The target was the RNase H domain-containing protein from Aphis craccivora.

Target sequence, possibly a single domain of the protein: MTKEEPTQCTVCGVTLTVKHIITECYQYSEELKKFNIPPNLYEALGPNSENTLNMLAFLKKSDLFTKI

Starting minibinder: SFAARLSMVLDTPMAVAIGEVDDPQYAKLSKKEREKHYLGSLKNKLVIAVKQDKKFRKSALNILKRQRRLAEKKMGKKYSDFFDRLEKKIKNI

This is the structural model for those sequences.
Amino acid sequence: MTKEEPTQCTVCGVTLTVKHIITECYQYSEELKKFNIPPNLYEALGPNSENTLNMLAFLKKSDLFTKI
Amino acid sequence: SFAARLSMVLDTPMAVAIGEVDDPQYAKLSKKEREKHYLGSLKNKLVIAVKQDKKFRKSALNILKRQRRLAEKKMGKKYSDFFDRLEKKIKNI
Repeated sequence: MTKEEPTQCTVCGVTLTVKHIITECYQYSEELKKFNIPPNLYEALGPNSENTLNMLAFLKKSDLFTKI
Repeated sequence: SFAARLSMVLDTPMAVAIGEVDDPQYAKLSKKEREKHYLGSLKNKLVIAVKQDKKFRKSALNILKRQRRLAEKKMGKKYSDFFDRLEKKIKNI
């Protein structure tokens, strides 16, 4: 989103992307389970209404993700 | 902000649709199927977010405007009717 600096995942040492958050990072995997976010991009980011409700809740309430 | 994080989330299915991000779940999908997945994701997330909080409508329309510009740049204008209808839908929630 911003052009000034890419955010890094300090646990994994890679650029912090939505793909990394959903499919790769141990730091987020337990939080995603709490919000019932599937651990794959197709389902997590797809047009399913239940998955959308869960993703919106994650974006509003997750302590880890709200720091971005 | 929630608006910024939602915008970041919506950029990912766009990136998959145009081939900038690879993912095994998308590997068997055609380009058109990836584009439809993106459009459906965009619609559901913006519509549901505004239904949950009508104060988000202005932010949702700004996100839609940015996503439309990206889609026109990367995929052409073939989905102009989709974006027109979605804009009207969000305005009338």

All structures and binding effects described here were computed, and however reasonable they look, none was measured.

The first variant, S41Y, ranked far worse than the starting design. In the binder's third helix, Ser41 had hydrogen-bonded to the backbone of target Leu45. The tyrosine variant could not be placed reliably on the target, so its contacts were unknown, but a large ring probably did not fit where a small hydroxyl had approached the main chain.

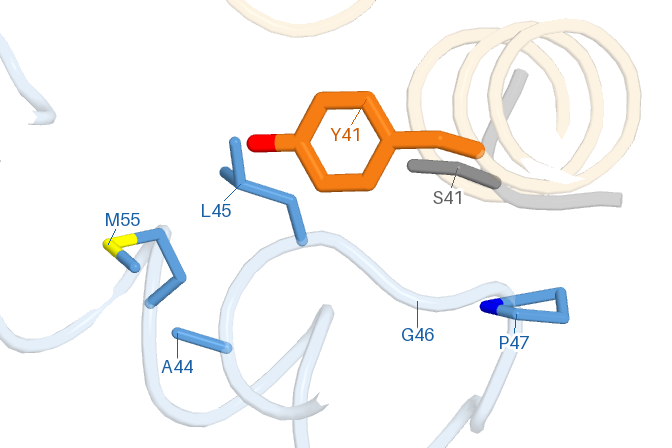
S41Y, with the old side chain in gray, the new one in orange and target residues, including Leu45, Gly46 and Pro47, in blue. Only one of the repeated predictions is pictured each time, with dashes for its possible hydrogen bonds; a bond that most other predictions lack is treated as absent in the text.

R5L+V21D left predicted binding about the same. Arg5, in the binder's first helix, had hydrogen-bonded to the backbone of target Leu59; leucine gave up that bond and lay against target Leu64, Phe65 and Ile68, perhaps an even trade. Binder loop residue 21 only grazed target Lys19, as either valine or aspartate.

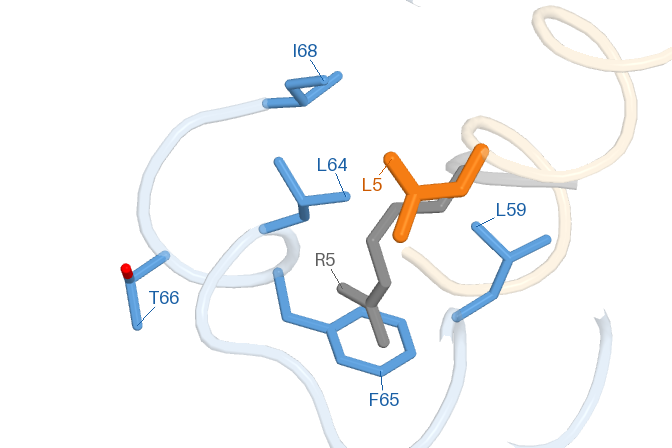
R5L beside target Leu59, Leu64, Phe65 and Ile68.

V21E also ranked level with its parent, still the starting design. The longer glutamate reached target Lys19 and formed a salt bridge, but charge pairs on loops often gain little over contact with water, which may explain the lack of benefit.

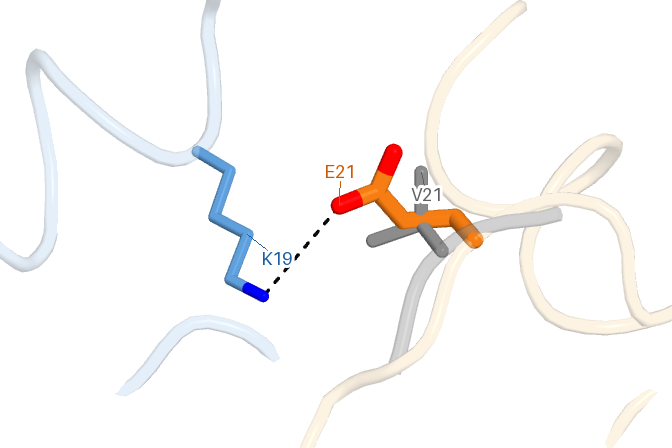
V21E and target Lys19.

With F2E+D22E, the ranking hardly moved. Phe2, in the binder's first helix, had covered target Leu56, Leu59 and Lys60, whereas glutamate kept only Lys60. Binder loop residue 22 lost its backbone hydrogen bond to target Lys19. The contacts did not explain why these losses were tolerated.

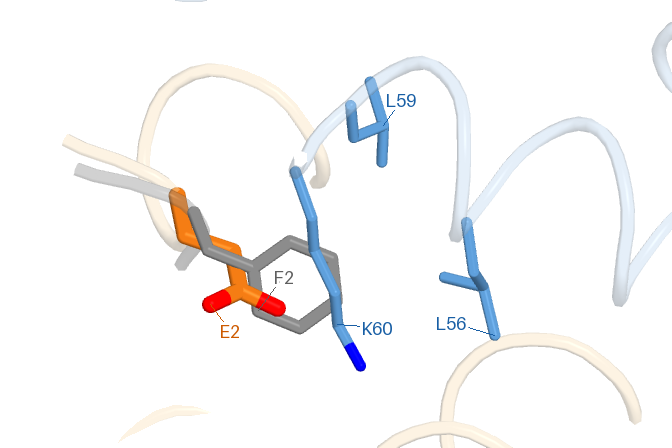
F2E near target Leu56, Leu59 and Lys60.

R5K+L29Y made no appreciable difference to predicted binding. Lysine preserved arginine's contacts with target Leu59 and Phe65 and added a hydrogen bond to the backbone of target Ser62. Tyr29, in a binder loop, rested on target Tyr42 as leucine had, so both new residues largely did the old jobs.

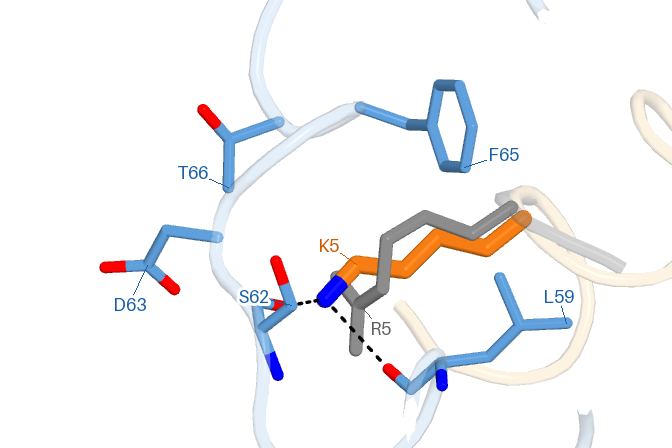
R5K with target Leu59, Ser62 and Phe65.

R5D ranked about the same as the parent, despite reversing a charge. Aspartate exchanged the hydrogen bond to target Leu59 for bonds to the backbone of target Leu64 and Phe65, and the backbone of binder Ser1 bonded to target Asp63. A carboxylate suits backbone amides, but the like charge of Asp63 nearby may have offset any gain.

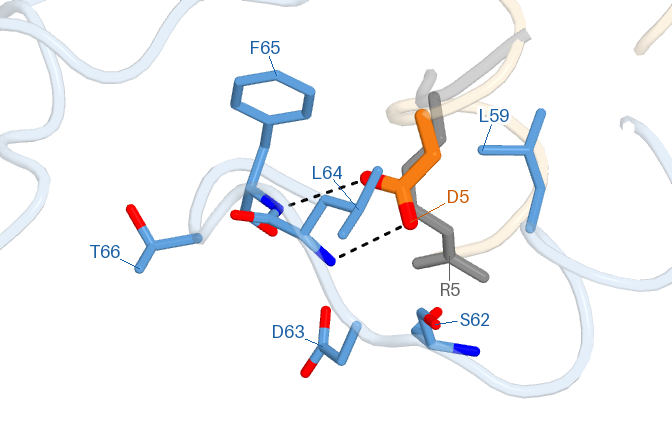
R5D alongside target Asp63, Leu64 and Phe65.

H37R+K45F gave stronger predicted binding and became the parent. Both positions lay in the binder's third helix. Lys45 had hydrogen-bonded to the backbone of target Leu45 and Gly46; phenylalanine lost those bonds but kept contact with target Leu45 and Thr52 and extended to Met55 and Leu56, a largely nonpolar surface suited to an aromatic ring. Binder Arg37 retained histidine's bond to the backbone of target Tyr42, added one to its side chain, and touched target Pro47 in place of Gly46. Either mutation, or both, could have supplied the gain.

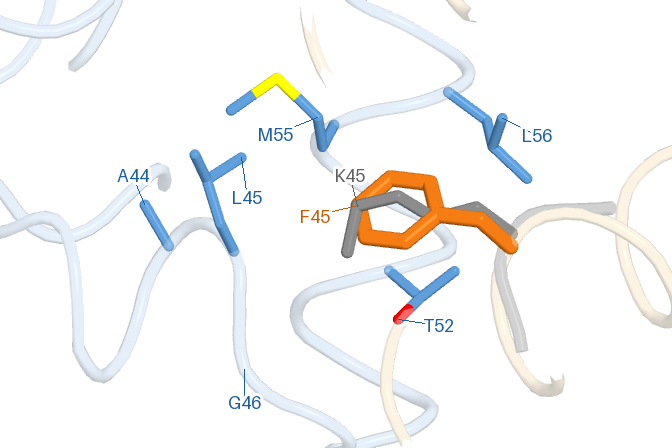
K45F among target Leu45, Thr52, Met55 and Leu56.

Predicted binding was far weaker with S1A+I48R. Binder Ser1 had made no steady contact, while Ile48, in the third helix, had sat against target Ser49, Thr52, Leu53 and Leu56. No trustworthy arrangement of the complex emerged. Forcing a long, charged side chain against those leucines seemed the likelier cause, although the mutations were not tested separately.

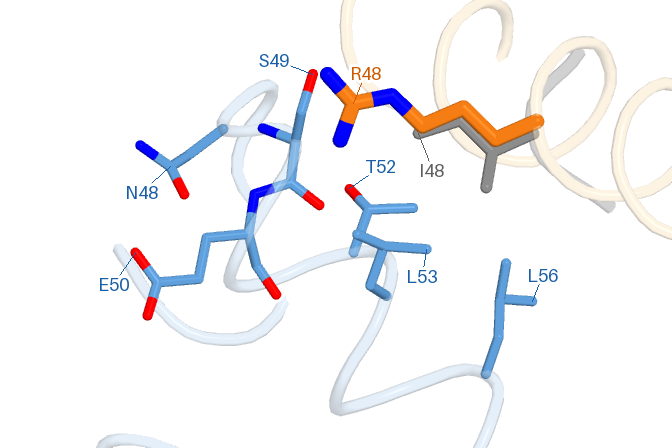
I48R, superimposed on the parent's pose, near target Ser49, Thr52, Leu53 and Leu56.

R5D+Q25H ranked alongside the parent. Binder Asp5 again bonded to the backbone of target Leu64 and Phe65, close to the negative Asp63. In the binder's second helix, His25 kept glutamine's contact with target Tyr42 and also reached Asn40, with no evident net benefit.

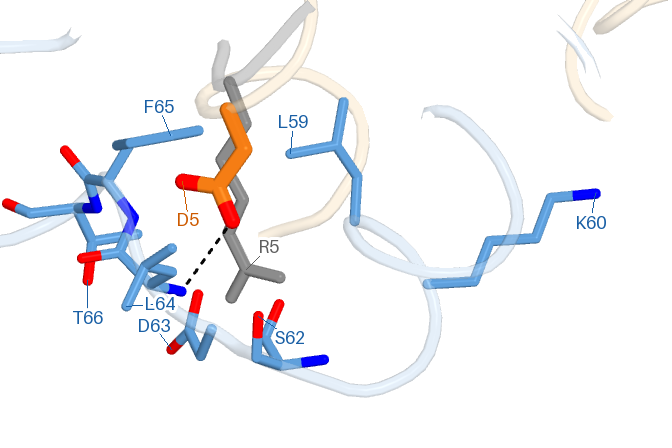
R5D with target Leu59 and the loop from Ser62 to Thr66.

Q25H alone likewise left predicted binding essentially unchanged. Histidine again added target Asn40 to the existing Tyr42 contact, suggesting that the preceding pair had not concealed a gain cancelled by a loss.

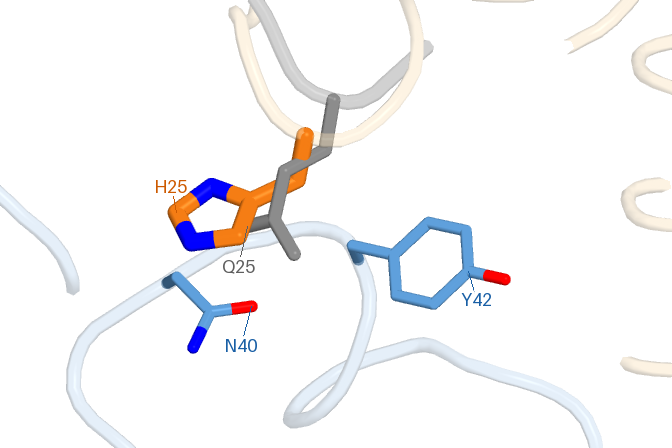
Q25H beside target Asn40 and Tyr42.

A4S+I48Q ranked neither better nor worse. Position 4, in the binder's first helix, had no lasting target contact before or after. Binder Gln48 held on to target Thr52 and Leu53 but lost Ser49 and Leu56. The site thus accepted a neutral polar residue, hinting that arginine's charge or length had been the earlier difficulty.

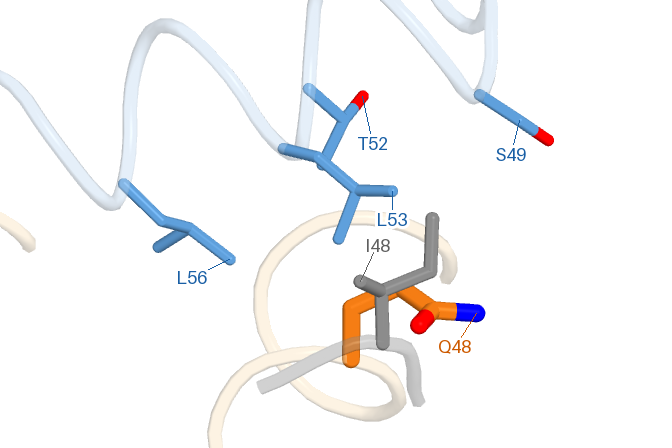
I48Q facing target Ser49, Thr52, Leu53 and Leu56.

Predicted binding held steady with Q52Y. Gln52, in the binder's third helix, had hydrogen-bonded to target Lys60, whereas tyrosine leaned on target Leu53. A polar contact was apparently exchanged for a nonpolar one of similar worth.

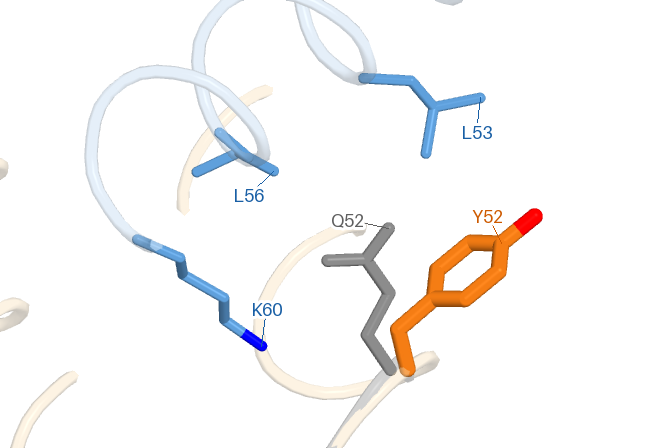
Q52Y near target Leu53, Leu56 and Lys60.

R5D+V16L ranked better, and both mutations were carried forward. Val16, in the binder's first helix, had made no consistent contact, but leucine, longer by a carbon, reached the hydrophobic side chain of target Leu41. Binder Asp5 replaced arginine's bonds to the backbone of target Leu59 and Ser62 with bonds to that of Leu64 and Phe65, and binder Ser1 again engaged target Asp63. Because earlier R5D variants had been neutral, Leu16 was a plausible source of the gain, but it was never tried alone and the two may have acted together.

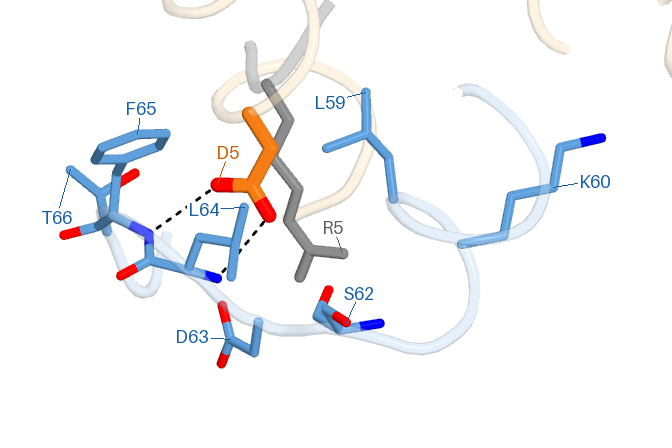
R5D amid target Leu59, Ser62, Asp63, Leu64 and Phe65.

T12G+R37Y weakened predicted binding relative to this new parent. Thr12, in the binder's first helix, had nestled against target Val18, Leu41 and Leu45, while glycine scarcely reached Val18 and Leu45. Binder Tyr37 kept the bond to the backbone of target Tyr42 but lost the one to its side chain. Reduced packing, glycine's poor helix propensity and the missing bond could each have contributed.

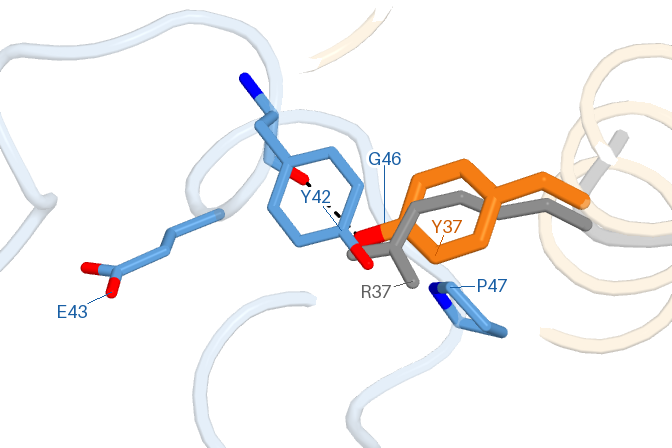
R37Y with target Tyr42, Gly46 and Pro47.

F45L+Q52Y also ranked worse. Leucine at binder position 45 still met target Thr52 and Leu56 but no longer reached target Leu45 or Met55. Binder Tyr52 again traded target Lys60 for Leu53. Since Q52Y had been neutral on an earlier parent, the loss probably reflected leucine covering less of the hydrophobic patch than the ring had.

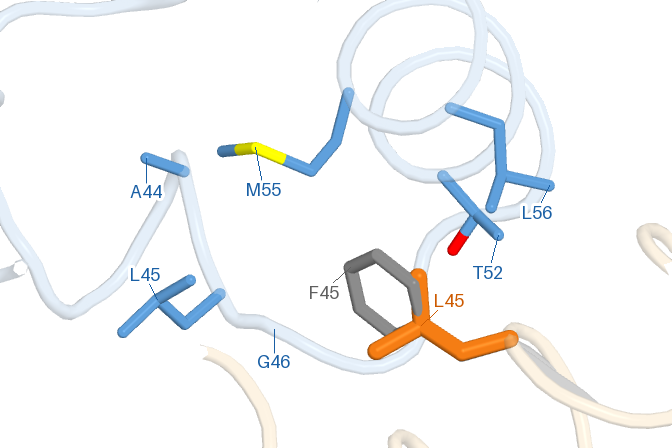
F45L against target Leu45, Thr52, Met55 and Leu56.

Q25H, now on the parent carrying Asp5 and Leu16, produced no real change in rank. As before, histidine touched target Asn40 as well as Tyr42, and the added contact seemed to count for little.

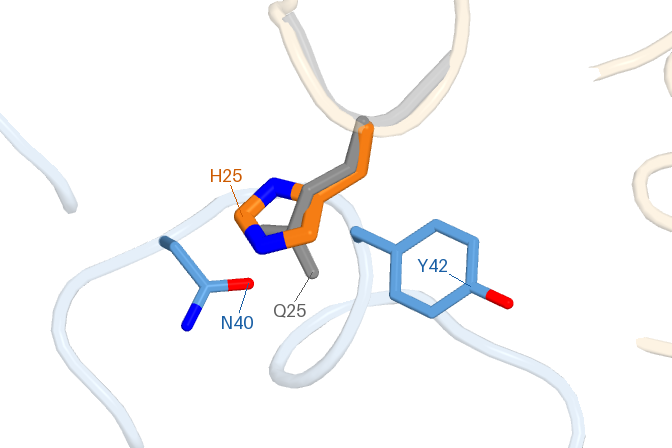
Q25H with target Asn40 and Tyr42.

P13S strengthened predicted binding and was kept in the parent. Pro13, in the binder's first helix, had rested against target Leu45, which serine only brushed, so the local contact did not explain the gain. Proline lacks the amide hydrogen needed for regular helical bonding, and replacing it may have let the helix settle more favorably. Consistent with that, binder Asp5 gained contact with target Leu59, and binder Val9 with target Val18.

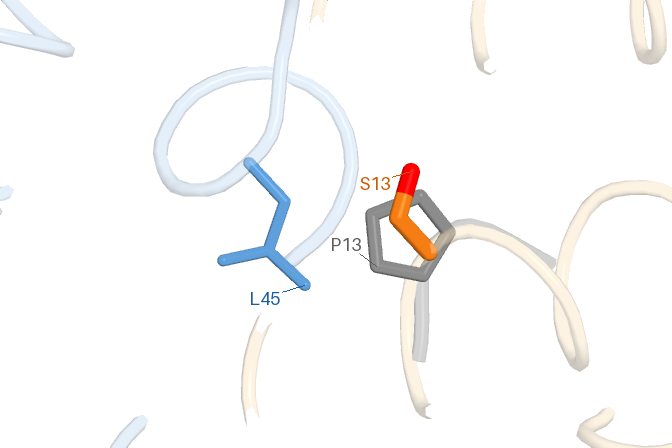
P13S next to target Leu45.

R37L+N44T ranked on a par with the parent. Binder Leu37 stayed against target Tyr42 and Pro47 without arginine's hydrogen bonds, suggesting that those bonds were dispensable here. Further along the third helix, Thr44 preserved asparagine's bond to the backbone of target Pro47 and its contact with Thr52, while adding packing against Pro47 that may have compensated.

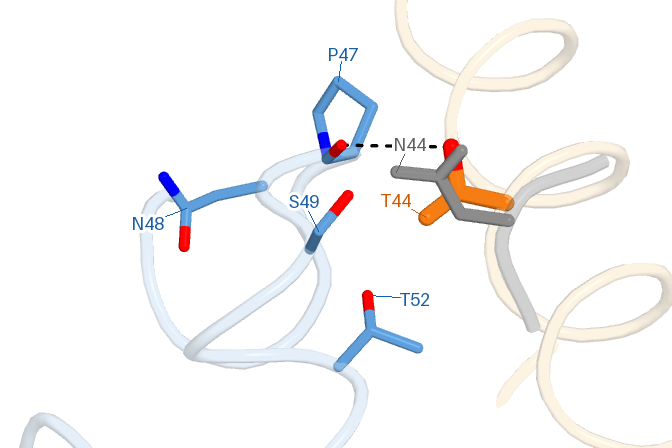
N44T near target Pro47 and Thr52.

For D5R+V9L, predicted binding was weaker. Binder Arg5 returned to the backbone of target Leu59, giving up the bonds to Leu64 and Phe65, and binder Ser1 lost its bond to target Asp63. In the same helix as Arg5, Leu9 kept target Leu59, lost Val18 and reached Leu45 and Met55. The larger residue may have crowded the interface, or aspartate may have mattered more in this parent; the pair could not distinguish these explanations.

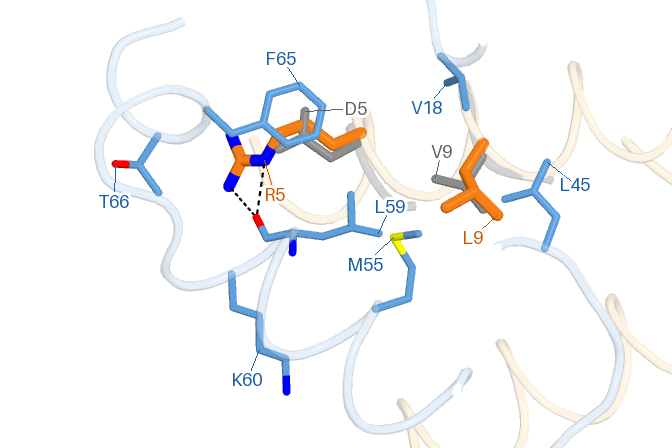
D5R+V9L with target Val18, Leu45, Met55, Leu59 and Phe65.

The best design overall carried R5D+P13S+V16L+H37R+K45F. It ranked far better than the start, and its interface was predicted with confidence.

Final sequence: SFAADLSMVLDTSMALAIGEVDDPQYAKLSKKEREKRYLGSLKNFLVIAVKQDKKFRKSALNILKRQRRLAEKKMGKKYSDFFDRLEKKIKNI

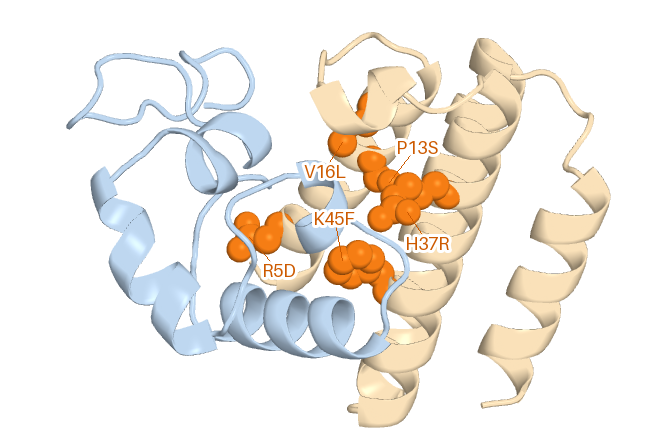
The final complex, with the target in pale blue, the binder in pale orange and side chains that differ from the start as orange spheres.

Taken together, the predictions favored a binder whose first and third helices covered the target's nonpolar surface with well-fitted side chains. They preferred phenylalanine at binder position 45, spanning target Leu45, Thr52, Met55 and Leu56, and leucine at 16, reaching target Leu41, although each arrived with a second mutation. Around these, binder Phe2, Leu6 and Ile48 met target Leu56, while the compact Val9 and Thr12 met target Val18. Serine was preferred to proline at binder position 13, the only gain isolated to a single mutation.

The surrounding positions were more permissive. Binder Asp5 bonded to the backbone of target Leu64 and Phe65, but arginine, lysine and leucine had served comparably in the starting background. Binder position 37 accepted arginine or leucine against target Tyr42 and Pro47, and position 44 took asparagine or threonine to bond to the Pro47 backbone. A salt bridge to target Lys19 or an added contact with Asn40 brought no predicted benefit. The predictions favored keeping the small Ser41 against the target backbone and argued most directly against tyrosine there. With less certainty, because the mutations came in pairs, they also disfavored arginine at binder position 48, glycine at 12, and leucine at 9 or 45.